# Designing an Antibody Fv Against a Mesorhizobium DUF2958 Protein: Substitutions and Their Predicted Effects

## Starting design and how it sits

The target is a DUF2958 domain-containing protein from Mesorhizobium; the sequence used may be one domain of it. The binder is an antibody Fv, a paired heavy and light variable domain. Everything here is computational: the structures are modelled and the outcomes are predictions of binding, with nothing measured.

Target sequence: MIPIAQMEKLLENGRASAERGRSLDHFPVVRIISLDTGSEWLLSERSPHNDMLAFGAFFPGDGSVPLMGWVSIPGLIYNRSRAGRLLDFDPDYRPSKPIGAIAPEVRFVGEIPSKP

Starting design: VH: QVQLQHSGGGLEQPGGSLRISCAASGFTVRDYAMSWVRQAPGKGLQWVSTILADSGSTHYADSVRGRFTVSRDTSKNMVYLQMNSLRVEDTALYYCVKGDGEKFFWGQGTLVTVSS VL: DIQMTQSPATLSVSPGETVTLSCRASQSVGFLLAWYRHKAGQAPMILVSGASYRHSGAPARFSGSGYGTEFTLTITSLQSEDFAVYYCLQYDDDPWTFGQGTKVEVK

The two are predicted to dock like this:
């Protein structure tokens, strides 16, 4: 479960991006991991037009190229791996640089995976 | 079904004034950052001005600051560019641009000619 | 202001060829970089934004990449409509700034 403070920060970032008509290179706010697959999500925004959507980077556990795009927040919270495990929210995440700088080779797509 | 319909272009003398307009359909102009971009004959594109979504704050290129004013009329779903103290170098095809995250929608443009 | 430098200025190629266009920013713009194609008498057609996001109206033969200060647009299997001027633009900071363009012309 993502803490309320981080959900509000995601929305604050999303509102700033929407005001300017573009996604911005924010620092990530939320880190989510799949211990089963090694996959990782870094989220930086929440859409003010659909607050169940987040924007961020997905790092596949198999080491393939990272993806950036939109993801379902309910999907991240409720989807289970093949082993039946929920994704793990990292309560201690502290970003040091903008989301694009963390994954400069990222490929933008419309939607990133929400399932481990 | 986003449409941006231009009007108000034409011929003016240096020092004159002209207002060009952009009628929007398929969306509400207040909800999106709206920009003016121009292309002078034989030149590349140049950003002119932006009016931000909710705040309505306005931003201008240095070359037009103090002479041009961007505004909107939300009841008519219109964006305007008031051009005062026109110069020969303001001669260009002027485009109205809707910003929507990773997407930009461009109108067909309206020609403004400034000559003696 | 952030200066955007495109290279080459002109590219003479035949239909069906693959080309790569370059764009350099004077300071980092993160991923906030777009590419568009402009043909005389038409509205600019945006091809890529976010450095690598191809717009749904843009043909699949266009792909972009880059982050920070160095960006590329690749066009595979050039078509007749691709002979045009291509521009990059940064929208990280105001004012938006544009490259001077790369003209792609028939050899």
């Amino acid at each position: 479960m993502i803490p309320i403070a981080q959900m509000e920060k995601l929305l604050e970032n999303g509102r700033a991006s929407a005001e300017r008509g573009r996604s911005l290179d924010h620092f990530p706010v939320v880190r989510i991991i799949s211990l089963d697959t090694g996959s990782e999500w870094l989220l930086s925004e929440r859409s003010p037009h659909n607050d169940m959507l987040a924007f961020g980077a997905f790092f596949p556990g198999d080491g393939s190229v990272p993806l950036m795009g939109w993801v379902s927040i309910p999907g991240l919270i409720y989807n289970r791996s093949r082993a039946g495990r929920l994704l793990d929210f990292d309560p201690d995440y502290r970003p040091s640089k903008p989301i694009g700088a963390i994954a400069p080779e990222v490929r933008f797509v419309g939607e990133i995976p929400s399932k481990p | 079904q986003v449409q941006l319909q231009h009007s108000g272009g034409g011929l003016e003398q240096p020092g004159g004034s002209l207002r060009i307009s952009c009628a929007a359909s398929g969306f509400t102009v207040r909800d999106y950052a709206m920009s003016w971009v121009r292309q002078a004959p034989g030149k590349g594109l140049q950003w002119v001005s932006t009016i931000l979504a909710d705040s309505g704050s306005t931003h201008y290129a240095d070359s037009v600051r103090g002479r041009f004013t961007v505004s909107r009329d939300t009841s008519k779903n219109m964006v305007y560019l008031q051009m005062n103290s026109l110069r020969v170098e303001d001669t260009a095809l002027y485009y109205c641009v809707k910003g929507d995250g990773e997407k930009f929608f461009w109108g067909q443009g309206t020609l403004v000619t400034v000559s003696s | 202001d952030i200066q955007m430098t495109q290279s080459p200025a002109t590219l003479s190629v035949s239909p069906g060829e693959t080309v790569t266009l370059s764009c350099r920013a004077s300071q980092s713009v993160g991923f906030l970089l777009a590419w568009y194609r402009h043909k005389a008498g038409q509205a600019p057609m945006i091809l890529v934004s976010g450095a690598s996001y191809r717009h749904s109206g843009a043909p699949a033969r266009f792909s972009g990449s880059g982050y920070g200060t160095e960006f590329t647009l690749t066009i595979t299997s050039l078509q007749s409509e691709d002979f045009a001027v291509y521009y990059c633009l940064q929208y990280d900071d105001d004012p938006w700034t544009f490259g001077q363009g790369t003209k792609v012309e028939v050899k």

The prefixes H: and L: mark the binder's heavy and light chains, and residues without a prefix belong to the target. Numbering runs sequentially along each chain shown.

In the starting model, the heavy chain covers the end of a target helix. H:A33 packs against R20, while H:L52, H:A53, H:D54 and H:S55 gather around E19. H:G101, in the third heavy-chain loop, pairs backbone to backbone with G21.

The light chain covers the loop that follows the helix and a second surface around F108. L:F31 lies across S23, L24, D25, M68 and F108, with L:L32 beside it on L24. L:S52 and L:Y53 reach the F108 region, and L:Y67 contacts D25, G100, A101 and P104. L:Y91 rests on R22, and L:D94 forms salt bridges with R20 and R22.

Each step below applies one or more substitutions to the best design so far and compares the result with it.

## Step 1: L:F31L

L:F31 sits in the first light-chain loop, where its aromatic ring packs on S23, L24, D25, M68 and F108 of the target. The substitution puts leucine there, which is still hydrophobic but has no ring.

The modelled interface deteriorates greatly, and the starting design remains the best so far. The model no longer settles on a dependable placement, so no contacts can be read for L:L31. A likely reason is that leucine's smaller, non-aromatic side chain cannot replace the broad surface phenylalanine offers to this mixed patch.

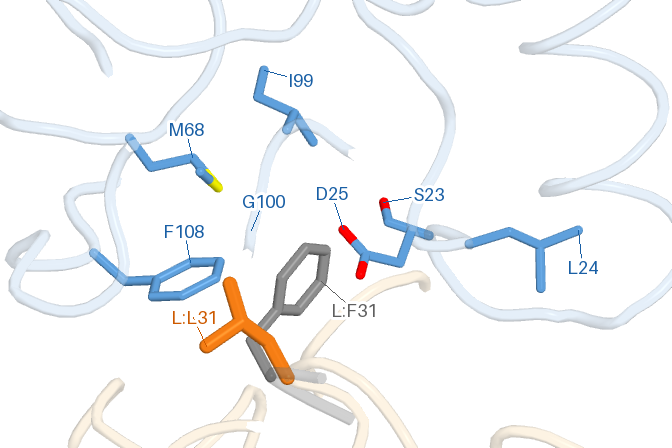
L:F31L in close-up, with the old side chain in gray, the new one in orange and target residues, including S23, L24, D25, M68 and F108, in blue. Dashes in these pictures mark polar contacts in a single prediction; only those that persist from model to model count as bonds in the text.

## Step 2: L:F31G

The same phenylalanine, with the same five target contacts, is replaced by glycine, which has no side chain beyond a hydrogen.

The predicted effect is strongly negative, and the starting design is kept. Again the antibody's position on the target is too uncertain for contacts to be assigned. Glycine offers nothing to fill the space between M68 and F108, which probably accounts for much of the loss.

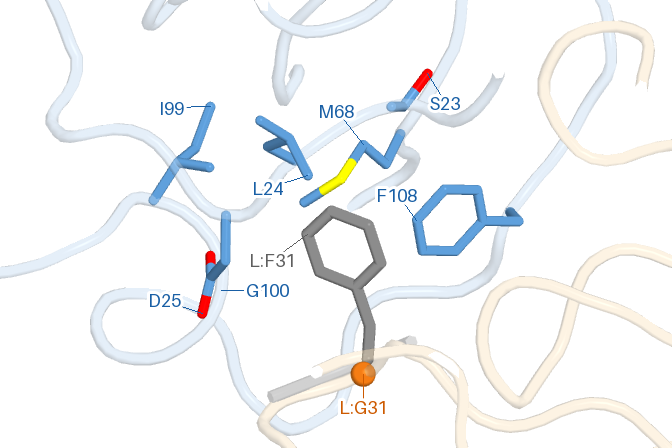
L:F31G laid onto the earlier design's pose, near target residues S23, L24, D25, M68 and F108.

## Step 3: L:F31T/L:S52Q

Two light-chain positions change together. L:F31 makes the contacts already described; L:S52, in the second loop, uses its side chain to hydrogen-bond to the backbone of target F108. Threonine replaces the first, and the longer, still polar glutamine replaces the second.

This pair comes out far behind in the prediction, so the starting design stays in place. Neither new residue has a reliably modelled contact. Threonine is small and non-aromatic, so its failure to stand in for phenylalanine would be consistent with the result, but the pairing leaves the share due to L:S52Q unknown.

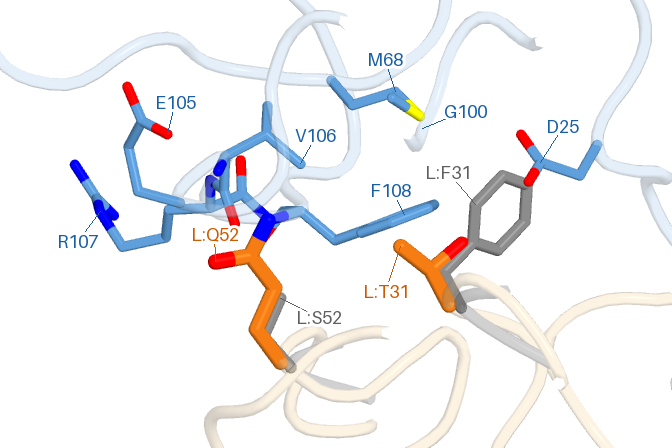
L:F31T/L:S52Q laid onto the earlier design's pose, near target residues D25, M68, V106, R107 and F108.

## Step 4: H:D54Q

H:D54 lies in the second heavy-chain loop. Its backbone hydrogen-bonds to target E19, and its acidic side chain sits close to that residue's own negative charge. Glutamine is neutral and one carbon longer.

The modelled interface improves greatly, and H:D54Q is carried forward. The backbone hydrogen bond to E19 remains, while the neighboring like charges are gone. Relief of that repulsion is the probable reason. The gain comes even though two light-chain contacts disappear from the model: L:F31 with M68, and L:L32 with L24.

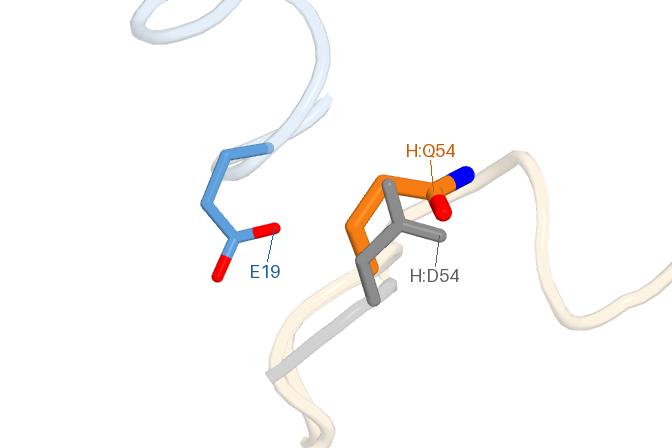
H:D54Q in close-up beside target residue E19.

## Step 5: L:Y91V

L:Y91, in the third light-chain loop, packs on target R22 and also hydrogen-bonds to it through the backbone. Valine is much smaller and lacks both the ring and the hydroxyl.

The substitution comes out far behind in the prediction and is not kept. The contacts only partly explain this. L:V91 still touches R22 and keeps the backbone hydrogen bond, and L:F31 and L:L32 regain their packing on M68 and L24. However, a backbone hydrogen bond from neighboring L:D92 to R22 is lost. Valine also offers R22 less surface than tyrosine's ring, a plausible contributor to the decline.

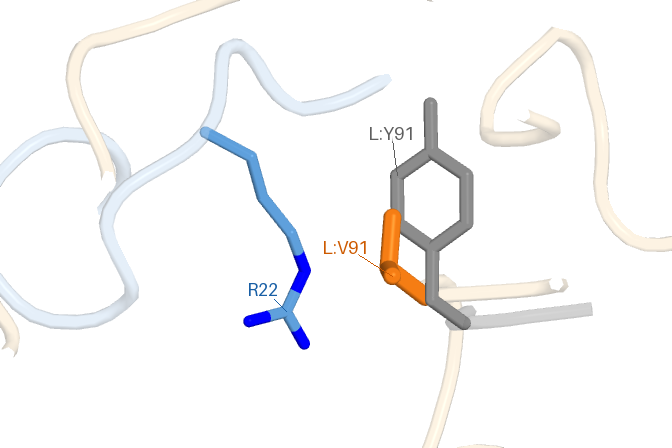
L:Y91V in close-up beside target residue R22.

## Step 6: L:G30E

L:G30 precedes the key phenylalanine in the first light-chain loop and makes only marginal contact with target D25. Glutamate adds a long, negatively charged side chain.

A large deterioration of the modelled interface follows, and the best design so far is unchanged. L:E30 gains packing on D25, but it also brings one negative charge close to another. That repulsion probably outweighs the added contact.

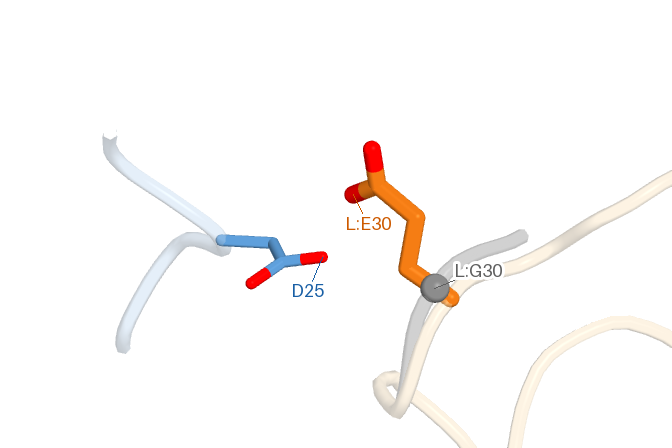
L:G30E in close-up beside target residue D25.

## Step 7: L:P95R

L:P95 is in the third light-chain loop, with no consistent contact to the target. Arginine replaces this rigid, uncharged residue with a long, positively charged one.

The predicted effect is positive, a plain gain, and L:P95R joins H:D54Q in the best design so far. L:R95 itself has no steady target contact either. The changes appear elsewhere: L:F31 packs on M68, L:L32 packs on L24, and the backbone of L:D93 hydrogen-bonds to R22. These contacts accompany the improvement, but they do not show how arginine would produce it, so the cause stays open.

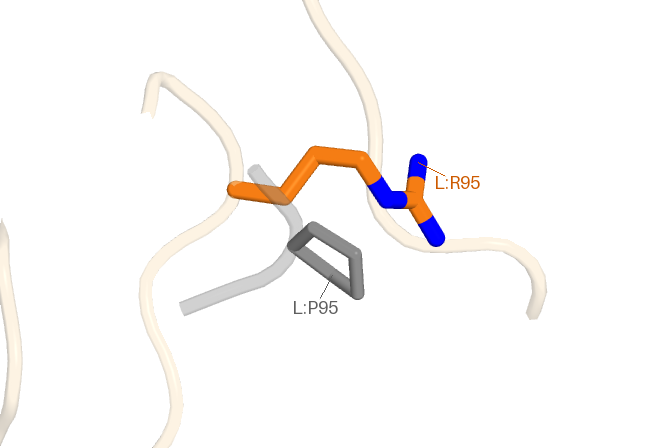
L:P95R in close-up, with no target residue near enough to be drawn.

## Step 8: H:G101Q/L:L32N

One substitution falls in each chain. H:G101, in the third heavy-chain loop, pairs backbone to backbone with target G21. L:L32, in the first light-chain loop, packs on R22 and L24. Glutamine gives the first position a long polar side chain, and asparagine makes the second polar.

The pair comes out ahead in the prediction by a plain margin, and both substitutions are carried forward. H:Q101 now hydrogen-bonds to E45 and packs on W70, while L:N32 stays on R22 and its side chain hydrogen-bonds to the backbone of S23. L:F31 shifts too, gaining P104 and V106 while losing S23, L24 and D25. New polar contacts on both chains may underlie the gain, though the two substitutions were never separated.

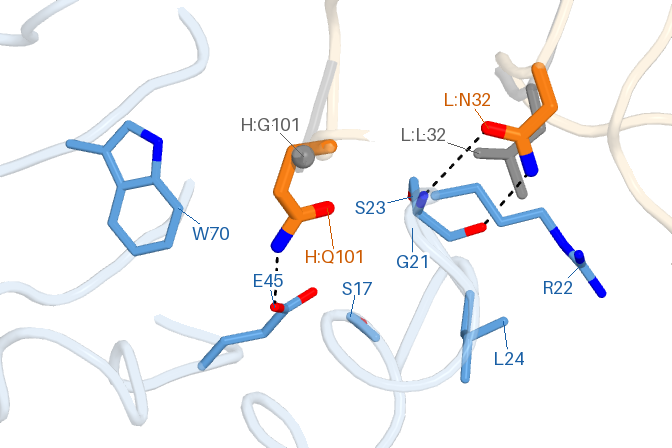
H:G101Q/L:L32N in close-up, near target residues G21, R22, S23, L24, E45 and W70.

## Step 9: H:A33D/L:S52M

H:A33, in the first heavy-chain loop, packs on target R20. L:S52 makes its side-chain hydrogen bond to the backbone of F108. The pair introduces a negative charge at the first position and a larger, hydrophobic side chain at the second.

The modelled interface deteriorates greatly, and neither substitution is retained. No trustworthy placement emerges, so the new contacts are unknown. Methionine cannot replace serine's hydroxyl hydrogen bond, which may contribute, but the result cannot be divided between the two positions.

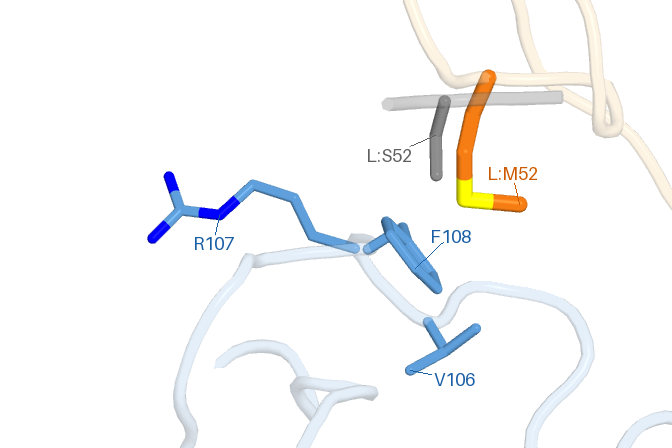
L:S52M in close-up, near target residues V106, R107 and F108.

## Step 10: H:A53L

H:A53 sits in the second heavy-chain loop, where it packs on target E19 and pairs with it backbone to backbone. Leucine keeps the position hydrophobic but enlarges the side chain.

The predicted effect is strongly negative, and alanine stays. H:L53 packs on both A18 and E19, yet its backbone hydrogen bond to E19 is gone, as is the one from H:S55. The bulkier side chain probably disturbs a close backbone fit, a cost the extra packing does not repay.

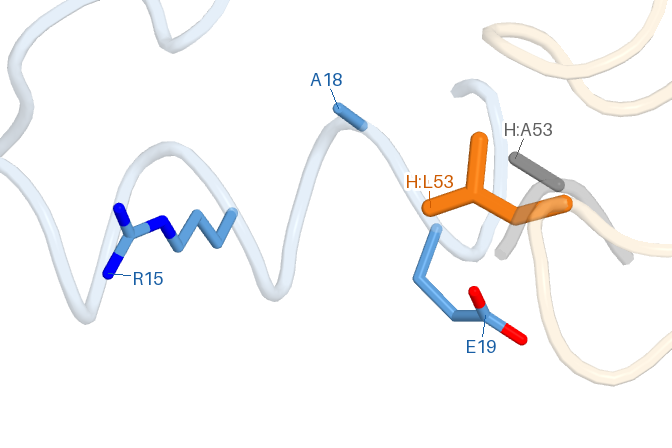
H:A53L in close-up, near target residues R15, A18 and E19.

## Step 11: L:N32F/L:Y91S

Both positions face target R22. L:N32 packs on it and hydrogen-bonds to the backbone of S23; L:Y91 packs on it and adds a backbone hydrogen bond. Here the first becomes aromatic and the second becomes small and polar.

This combination comes out far behind in the prediction, leaving the best design so far as it was. The model gives no dependable contacts for either new residue. Phenylalanine cannot make asparagine's side-chain hydrogen bond, and serine lacks tyrosine's ring. Either loss could matter, and the pair does not reveal which dominates.

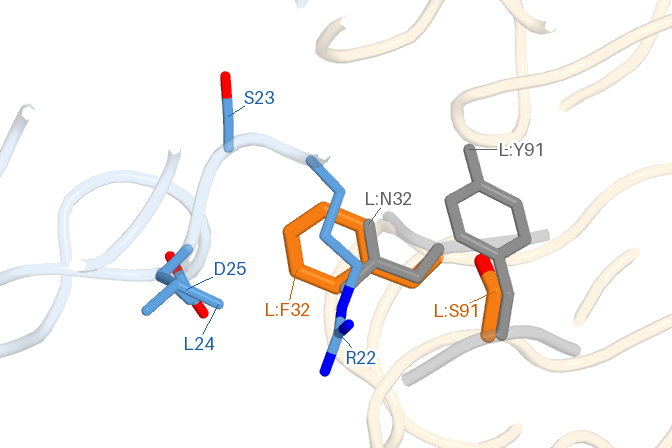
L:N32F/L:Y91S in close-up, near target residues R22, S23, L24 and D25.

## Step 12: H:Y32F

H:Y32, in the first heavy-chain loop, packs on target H49. Phenylalanine retains the aromatic ring and removes only the hydroxyl.

The prediction barely distinguishes the two designs, and tyrosine is kept. H:F32 still packs on H49. The ring therefore appears sufficient for this contact, with the hydroxyl adding little.

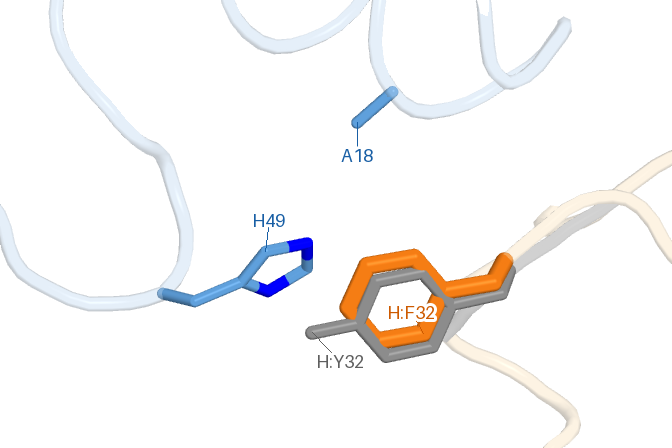
H:Y32F in close-up, near target residues A18 and H49.

## Step 13: H:D31F/H:S55V

H:D31 packs on target H49 from the first heavy-chain loop. H:S55, in the second, hydrogen-bonds to E19 through both its backbone and its side chain. The substitutions make the first position aromatic and the second aliphatic.

The modelled interface deteriorates plainly, and the pair is dropped. H:F31 still touches H49, but H:V55 has no steady target contact. H:L52 also loses its packing on E19, and H:Q54 its backbone hydrogen bond. The damage centers on E19, where valine cannot supply serine's side-chain hydrogen bond, though an effect from H:D31F cannot be excluded.

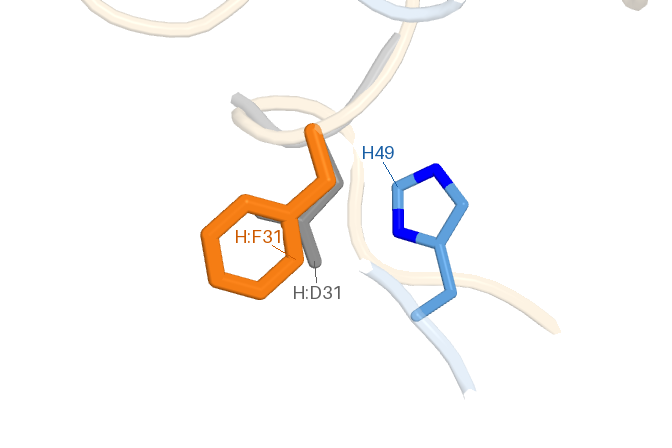
H:D31F in close-up beside target residue H49.

## Step 14: L:G50P

L:G50, in the second light-chain loop, only grazes target F108. Proline adds a hydrophobic ring and restricts the backbone.

The predicted effect is negative, to a plain degree, and glycine remains. L:P50 does pack on F108, but two heavy-chain contacts vanish: the backbone pairing of H:D100 with G21 and the packing of H:E102 on F108. Proline's bulk or rigidity may disfavor the earlier arrangement, although the contacts alone do not prove it.

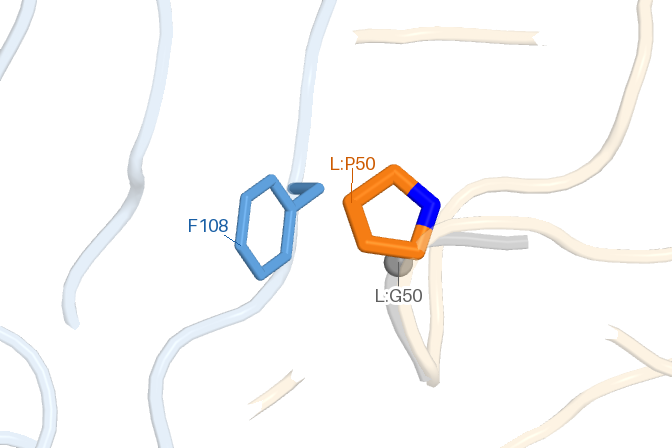
L:G50P in close-up beside target residue F108.

## Step 15: H:A33S

H:A33 packs on target R20. Serine is only slightly larger and adds a hydroxyl.

The predicted interface is essentially unchanged, and alanine is retained. H:S33 packs on R20 just as alanine does. The similar size of the two side chains probably explains why they are interchangeable here.

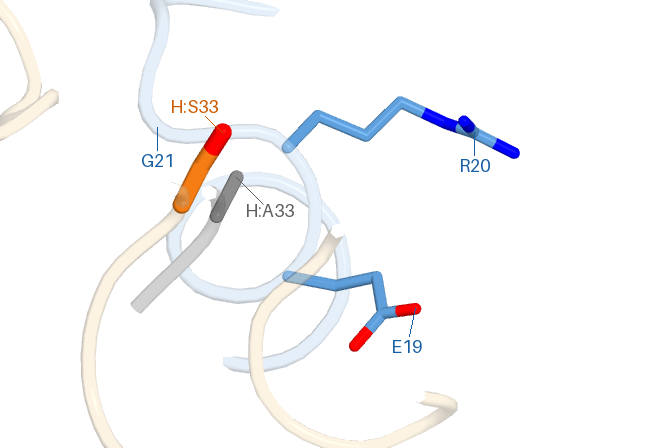
H:A33S in close-up, near target residues E19, R20 and G21.

## Step 16: H:S55D

H:S55 makes backbone and side-chain hydrogen bonds to target E19. Aspartate keeps the position polar but adds a negative charge.

The two versions come out level in the prediction, so serine stays. H:D55 keeps the backbone hydrogen bond, but its charge lies close to that of E19, and H:L52 no longer packs there. These changes look unfavorable, so the contacts do not explain the neutral outcome.

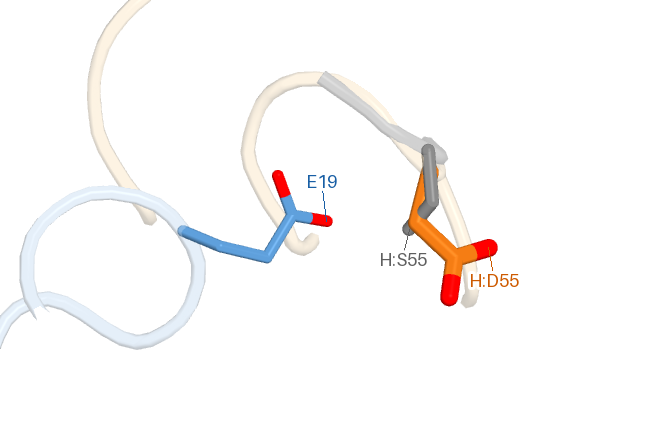
H:S55D in close-up beside target residue E19.

## The best design overall

The best design carries H:D54Q/H:G101Q/L:L32N/L:P95R. Its predicted interface is far better than that of the starting design, and its modelled placement is confident.

Final design: VH: QVQLQHSGGGLEQPGGSLRISCAASGFTVRDYAMSWVRQAPGKGLQWVSTILAQSGSTHYADSVRGRFTVSRDTSKNMVYLQMNSLRVEDTALYYCVKGDQEKFFWGQGTLVTVSS VL: DIQMTQSPATLSVSPGETVTLSCRASQSVGFNLAWYRHKAGQAPMILVSGASYRHSGAPARFSGSGYGTEFTLTITSLQSEDFAVYYCLQYDDDRWTFGQGTKVEVK

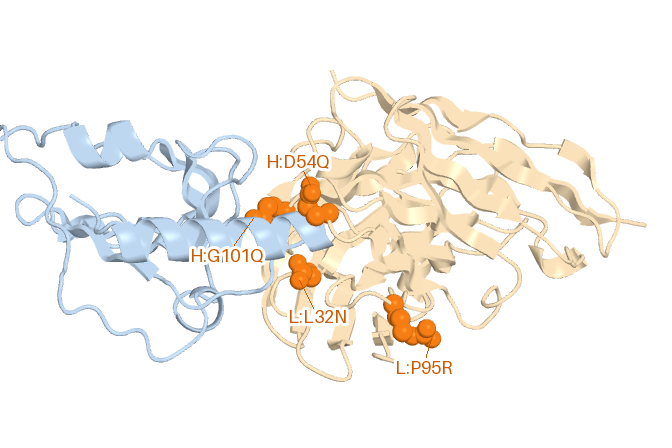
The whole final complex, with the target in pale blue, the binder in pale orange and the side chains that differ from the start as orange spheres.

## What this target wants from a binder

The predictions favor a heavy chain that meets E19 with small or neutral residues and intact backbone hydrogen bonds. Glutamine is strongly preferred to aspartate at H:54, and alanine to leucine at H:53. Avoiding negative charge near E19 is a useful guide but not a strict rule, since aspartate matches serine at H:55. Valine there fares worse, though only in company with H:D31F.

Next to R20, H:33 accepts alanine or serine equally. Aspartate fails there only alongside L:S52M, so its own effect is unknown. An aromatic ring at H:32 suits H49, with or without a hydroxyl.

On the light chain, L:31 appears to need phenylalanine, which in the final model spans M68, G100, P104, V106 and F108. Leucine and glycine are each far worse, as is threonine in a pair. L:91 favors tyrosine against R22: valine is far worse alone, and serine is in a losing pair. Glycine is preferred at L:30, where glutamate faces D25, and at L:50, where proline is unfavorable.

Other lessons are less settled. Glutamine at H:101, reaching E45 and W70, and asparagine at L:32, reaching R22 and S23, are favored together, without separate credit. Serine at L:52 bonds to the backbone of F108, but both replacements were tested only in pairs. Arginine at L:95 is favored for reasons the contacts do not show. L:Y53, L:Y67 and L:D94 also make substantial modelled contacts, including the salt bridge from L:D94 to R22, but no substitution tests them. Keeping them is a cautious choice, not a demonstrated requirement.